# Design review: a minibinder for a FAS1-like dehydratase domain

The target is a FAS1-like dehydratase domain-containing protein from Actinomycetota.

Target sequence: MTEIDFAQYIGQTTSKGVVTIERATVTAFAAAVLDSSKVYRNLDVAVAEGFANIPTPPTYFFSAAQSYGQWEEEQPKSERGATNPMAEVMGSLMATGGMILHGEQEFTYHRAVVVGEKLRQEGIVRDIYQKEKGDRTMTFVVIETTYTDSSDEVAVTTVMNLLHRS

Starting binder, 63 residues: DEFRVLIKIDIEIVRDENGKLRPDVELEITIEGSPETLEKDKVLFESLGRQAQVFLERNFIIQ

The predicted pose of the binder on its target:
Amino acid sequence: MTEIDFAQYIGQTTSKGVVTIERATVTAFAAAVLDSSKVYRNLDVAVAEGFANIPTPPTYFFSAAQSYGQWEEEQPKSERGATNPMAEVMGSLMATGGMILHGEQEFTYHRAVVVGEKLRQEGIVRDIYQKEKGDRTMTFVVIETTYTDSSDEVAVTTVMNLLHRS
Amino acid sequence: DEFRVLIKIDIEIVRDENGKLRPDVELEITIEGSPETLEKDKVLFESLGRQAQVFLERNFIIQ
């Protein structure tokens, strides 16, 4: 029986970073998904569609923003110590077996994001909860990530569920 | 223009006939916004299913 006090993790920071939206990665993303739209490849087309520059595809912040545009010298240098709340929770749950899965991803765009923007990223544990399904326990770790511009306005908020199935 | 994309992801880790671990991924995608926004920006949504699948297969699997 797991005796973890999940409440202690809620509100803890899971990540901090700075990401730059780069034209090559946007275009490569579109190519990888066979989207031939010129909005991702031609600035004049993007401007005609009403964007200030080439826009990110809607799921860009699920994967590409986590993988690209995070230049090492631009990242916060603060030491997070030995604790990563997401890894600590999932490590404790995996100690008894089961598997970790991604559940849901939600992207809320408060405005379009375009090539050339530099955004501050911060992820927090928004919630941890459990559901019983048959003889299995499903533990959901909900991560909220904000991408904030230089005017301190949030452009995109994402919510991601990681789940452990016992 | 504001919109929201919800992607529900179901992944099972299965063993193939050679014993190698492989993901088995199922996606459900919901897009929310005003009808005007969804029509105006529909070019952004045309490849959502493939966008999610490609990156999940490359970057998402945690064992």

The site has two parts. The binder's first strand pairs with a target strand running from G103 to Y109, while its helix lies across a surface that includes target V33, D35, Y40, P58 and T59.

All structures and outcomes here come from computation, not experiment. Each candidate is built on and compared with the baseline, the best design up to that point.

## 1. R4P/L44K

Binder R4, on the strand, forms a salt bridge with target E106. On the helix, L44 nestles among target Y40, F51, P55 and P58. I'd call R4P/L44K a predicted loss for binding, and the baseline stays.

The variant cannot be placed reliably on the target. Proline may distort the strand and lysine may bury a charge, but their effects cannot be separated.

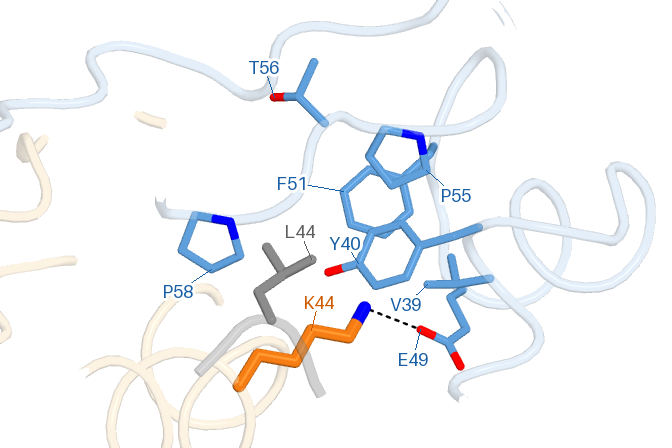
L44K beside target Y40, F51, P55 and P58, with the old side chain gray, the new one orange and target residues blue. Dashes in these pictures mark polar contacts in a single prediction; the text follows the consensus of the predictions, so the two can differ.

## 2. F3L/I9V

Strand residues F3 and I9 make backbone hydrogen bonds with target Y109 and G103 respectively, and F3 also leans on that tyrosine. The predicted interface is about as good as the baseline's, so neither edit is kept.

Both backbone bonds survive, and E2 gains a hydrogen bond to target H110. Packing against target Y109 disappears, suggesting that the ring at position 3 is dispensable.

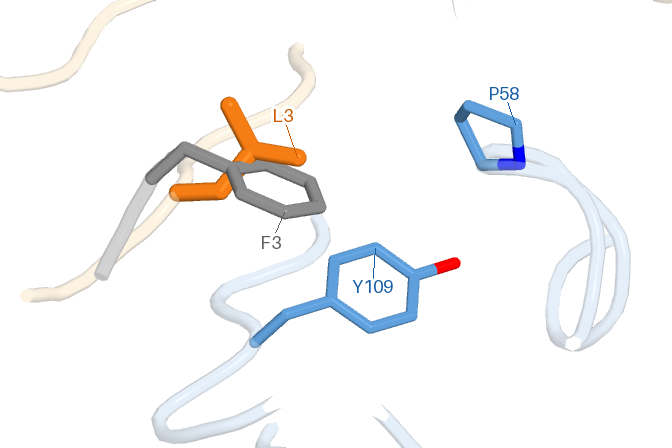
F3L beside target P58 and Y109.

## 3. K8G

Strand residue K8 rests against target E104. With K8G modeled, the complex is essentially unaffected, and the baseline stands.

Glycine makes little contact and I7 leaves target F107, but binder I9 and D10 gain hydrogen bonds to target H102. These changes may offset each other.

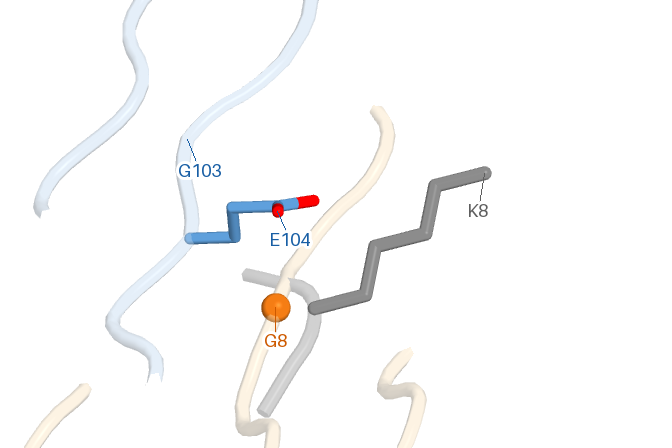
K8G near target G103 and E104.

## 4. F3T/R50W

F3 lies against target Y109, and helix residue R50 against target V33 and L34. The binder bearing F3T/R50W is predicted to underperform the baseline and is set aside.

No dependable pose emerges to explain this. Leucine is tolerated at position 3, which casts some suspicion on the bulky tryptophan without clearing threonine.

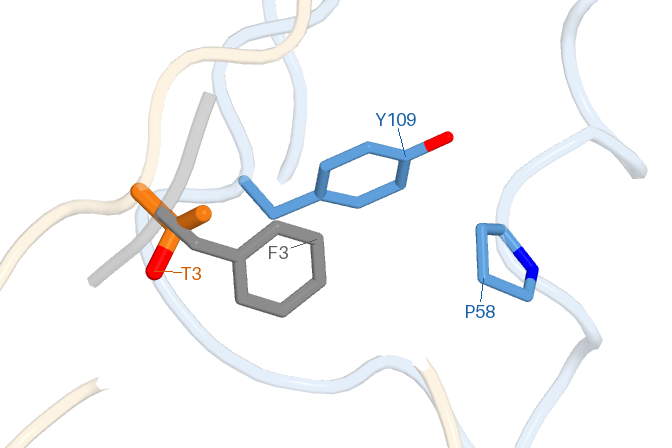
F3T beside target P58 and Y109.

## 5. V5I/F60A

Strand residue V5 pairs with and touches target F107, while F60, in the C-terminal loop, contacts target H102. I'd call V5I/F60A a large predicted win for binding, and it becomes the baseline.

I5 keeps valine's contacts and also reaches target P58, from which binder L48 eases away. A60 makes a backbone hydrogen bond with target H102. Isoleucine plausibly fills space while alanine lets the tail approach, though neither edit is tested alone.

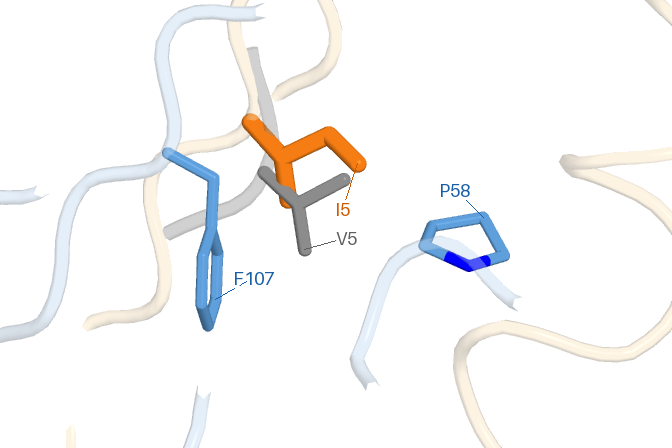
V5I beside target P58 and F107.

## 6. F55L

In the new baseline, helix residue F55 touches target F29, V33 and F62. The predicted interface with F55L is worse, so phenylalanine stays.

Leucine keeps those neighbors and adds target T59, but binder L56 and I62 lose their packing against target H102 and L101 respectively. The ring may fit this partly aromatic patch better and help seat the helix end.

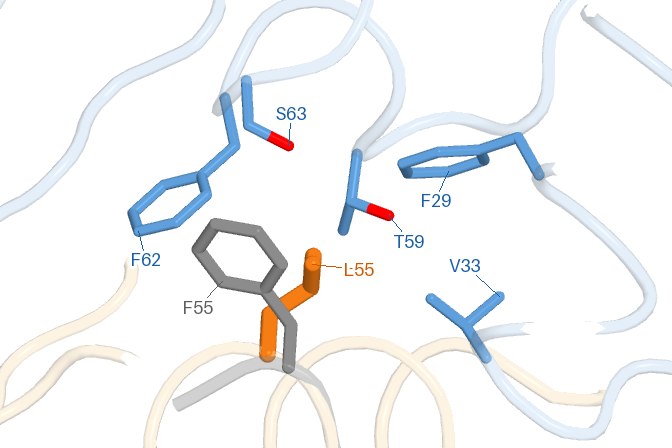
F55L among target F29, V33, T59 and F62.

## 7. I7M/N59D

Strand residue I7 pairs with target Q105 and touches target F62. N59, at the helix end, only grazes target H102. With I7M/N59D modeled, the complex is strongly destabilized, and both edits are dropped.

The pose is too uncertain to read. Losing a strand-favoring branched side chain could be responsible, as could adding negative charge at the helix C-terminus.

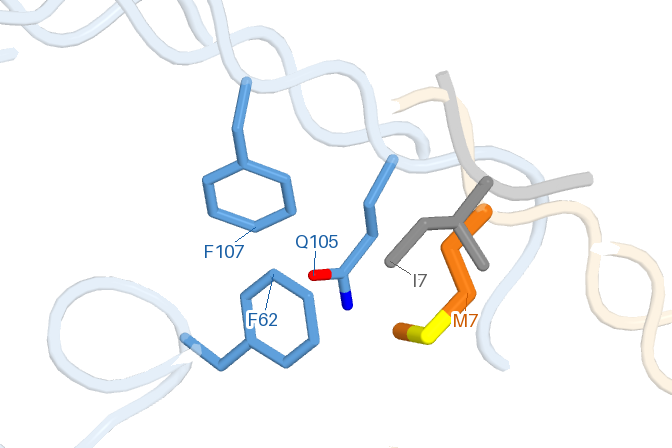
I7M near target F62, Q105 and F107.

## 8. L48E/I62V

Helix residue L48 brushes target P58 and T59. In the tail, I62 pairs with target I100 and lies against target I100, L101 and H102. This candidate is predicted to fall far short of the baseline and is not kept.

Its placement is unresolved. Glutamate may be costly to shield from water, or valine may be too short to anchor the tail.

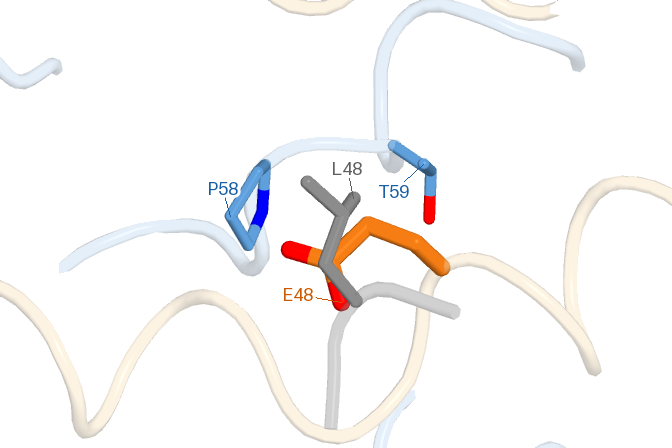
L48E near target P58 and T59.

## 9. I9A/S47N

Strand residue I9 touches target G103, and helix residue S47 hydrogen-bonds to target D35. I'd call I9A/S47N a predicted win, and both edits enter the baseline.

N47 keeps the hydrogen bond and adds packing against target D35, L48 returns to target P58, and A9 makes little contact. Asparagine's longer reach may help, but the gain belongs to the pair.

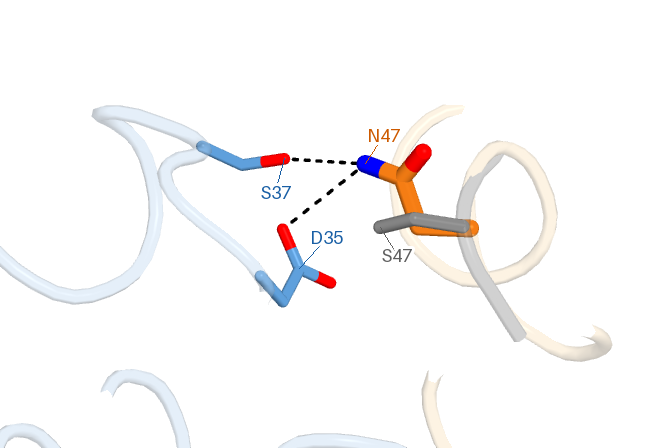
S47N beside target D35 and S37.

## 10. E2Q/Q51V

Near the N-terminus, E2 hydrogen-bonds to target H110. Helix residue Q51 touches target V33 and hydrogen-bonds to target D35 and T59, including the latter's backbone. The predicted interface is worse than that of the baseline, which stays.

Both new residues still touch the target, but all those hydrogen bonds vanish. Losing the Q51 network is a likely cause, though E2Q may contribute.

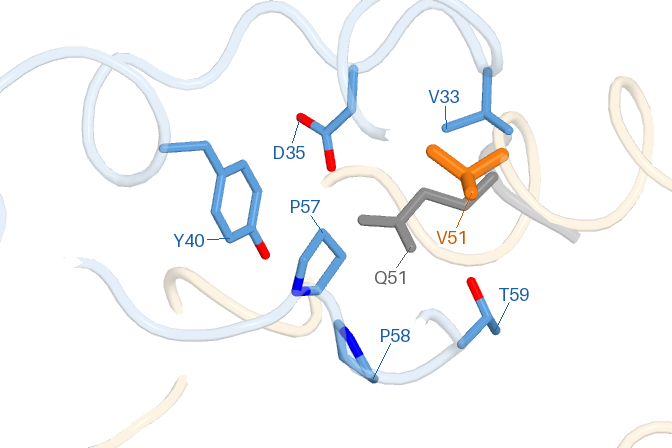
Q51V among target V33, D35, P58 and T59.

## 11. I11N/D41E

Strand residue I11 lightly contacts target H102 and R165, and helix residue D41 skims target F51. With I11N/D41E modeled, stability is about the same, and neither edit is retained.

N11 hydrogen-bonds to the backbone of target H102, while E41 stays peripheral. The new bond may only repay the cost of displacing water.

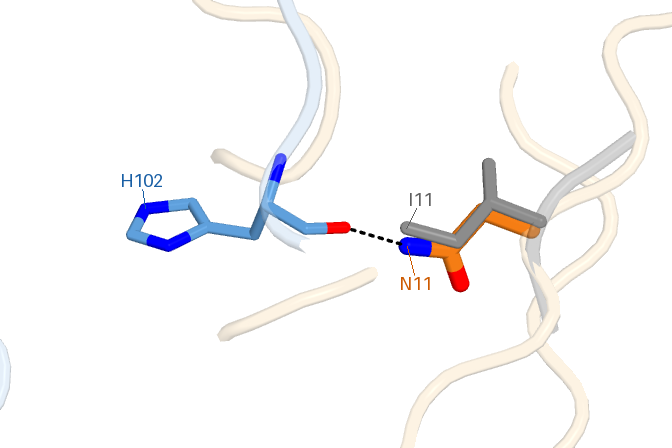
I11N beside target H102.

## 12. Q51L/L56M

Q51 hydrogen-bonds to target D35 and T59, and L56, farther along the helix, touches target F62 and H102. The binder bearing Q51L/L56M is predicted to do far worse than the baseline and is discarded.

There is no trustworthy pose. Leucine, like valine, cannot make glutamine's hydrogen bonds, which fits a need for polarity at 51, although methionine's part is unknown.

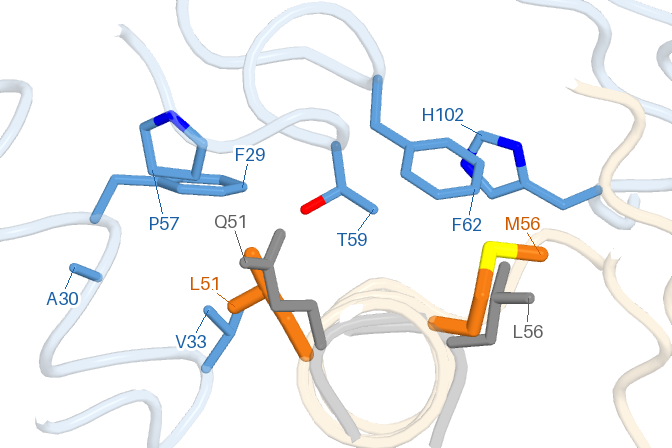
Q51L/L56M laid onto the earlier design's pose, near target V33, T59, F62 and H102.

## 13. Q63V

The terminal Q63 pairs with target I100 and contacts target M94 and I100. I'd call Q63V neutral for predicted binding, so glutamine stays.

Valine preserves these contacts and adds target M90. Extra packing may count for little at a chain end.

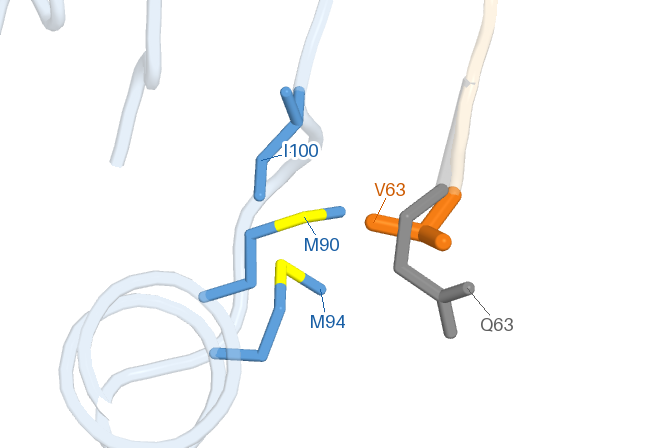
Q63V beside target M90, M94 and I100.

## 14. D1A/R4E

The N-terminal D1 sits loosely by target Y109, H110 and R111, while R4 forms its salt bridge with target E106. The predicted interface is worse than the baseline's, and the edits are dropped.

A1 remains marginal, whereas E4 puts a negative charge next to target E106. Turning attraction into repulsion is the likelier explanation, though R4E is not isolated.

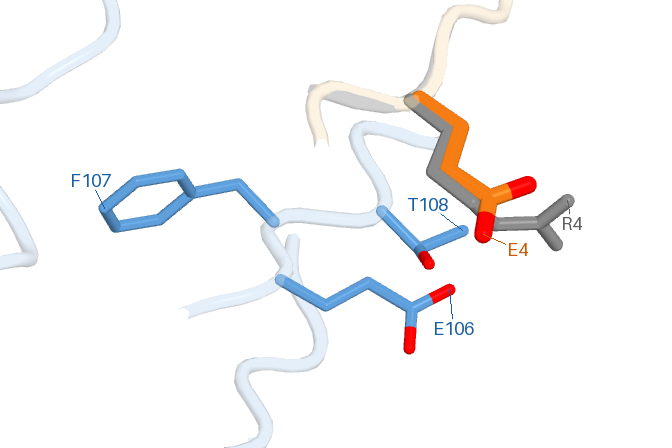
R4E near target E106, F107 and T108.

## 15. L56W

Helix residue L56 sits against target F62 and H102. With L56W modeled, the complex is stabilized, and this becomes the baseline.

Tryptophan keeps both neighbors, extends to target E104 and Q105, and hydrogen-bonds to the backbone of target H102. Its broad ring and NH donor apparently outweigh packing lost at binder I7 and Q63.

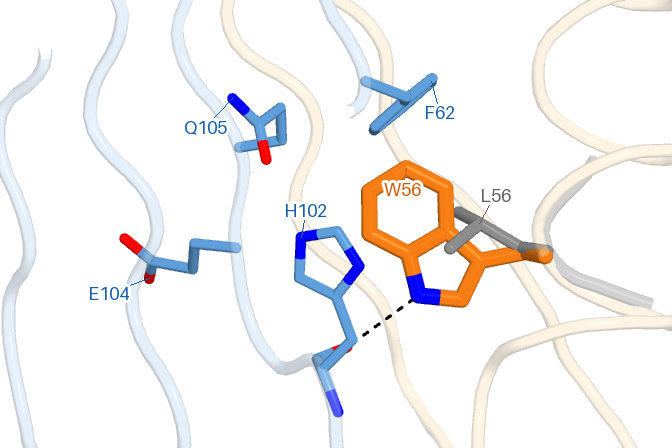
L56W among target F62, H102, E104 and Q105.

## 16. F3Y

Strand residue F3 pairs with and rests on target Y109. The binder bearing F3Y is predicted to perform like the baseline, which is retained.

Tyrosine keeps both interactions, while I5 loses touch with target P58. The added hydroxyl appears to find no partner.

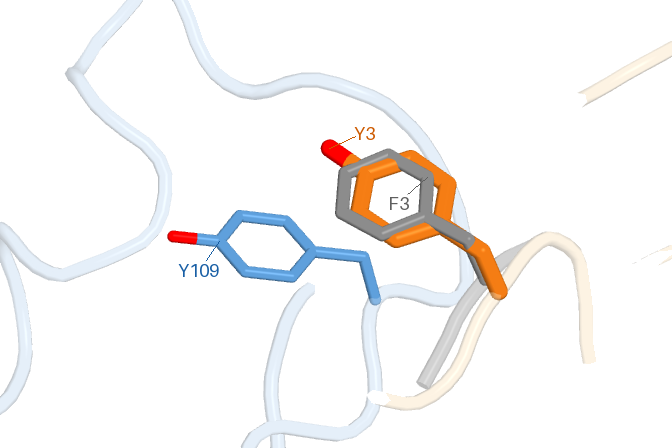
F3Y beside target P58 and Y109.

## What the target wants

The best design carries V5I/I9A/S47N/L56W/F60A. It is predicted to bind far better than the start, with a confidently modeled interface.

Final sequence: DEFRILIKADIEIVRDENGKLRPDVELEITIEGSPETLEKDKVLFENLGRQAQVFWERNAIIQ

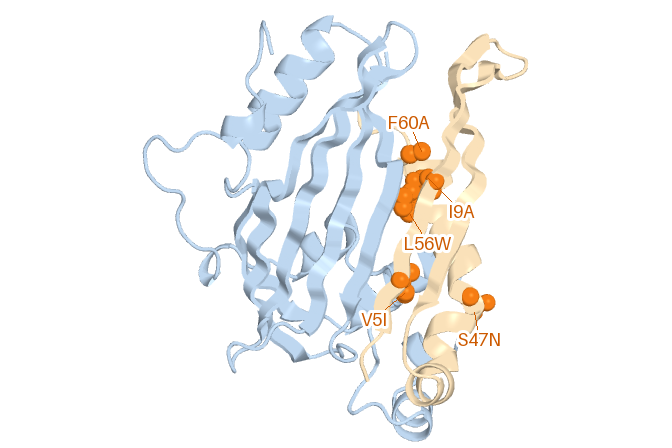
The final complex, with the target pale blue, the binder pale orange and side chains that differ from the start as orange spheres.

The predictions favor backbone pairing through binder positions 3, 5, 7 and 9 along target G103 to Y109, and through the tail at target I100 and H102. The preferred strand has a positive charge at 4, facing target E106, and isoleucine at 5 and 7. Alanine at 9 and 60 and isoleucine at 62 also suit the site, though all these preferences rest on paired edits. Positions 3, 8, 11 and 63 tolerate some variation.

On the helix, the predictions favor aromatics near target F62, with single edits supporting both F55 and W56. Paired edits point to hydrophobic residues at 44 and 48 around target P58, and to amides at 47 and 51 by target D35 and T59.

They argue against proline or an acid at 4, charges at 44 or 48, aliphatic replacements for Q51 and leucine at 55. Tryptophan at 50 and aspartate at 59 also warrant caution until examined alone.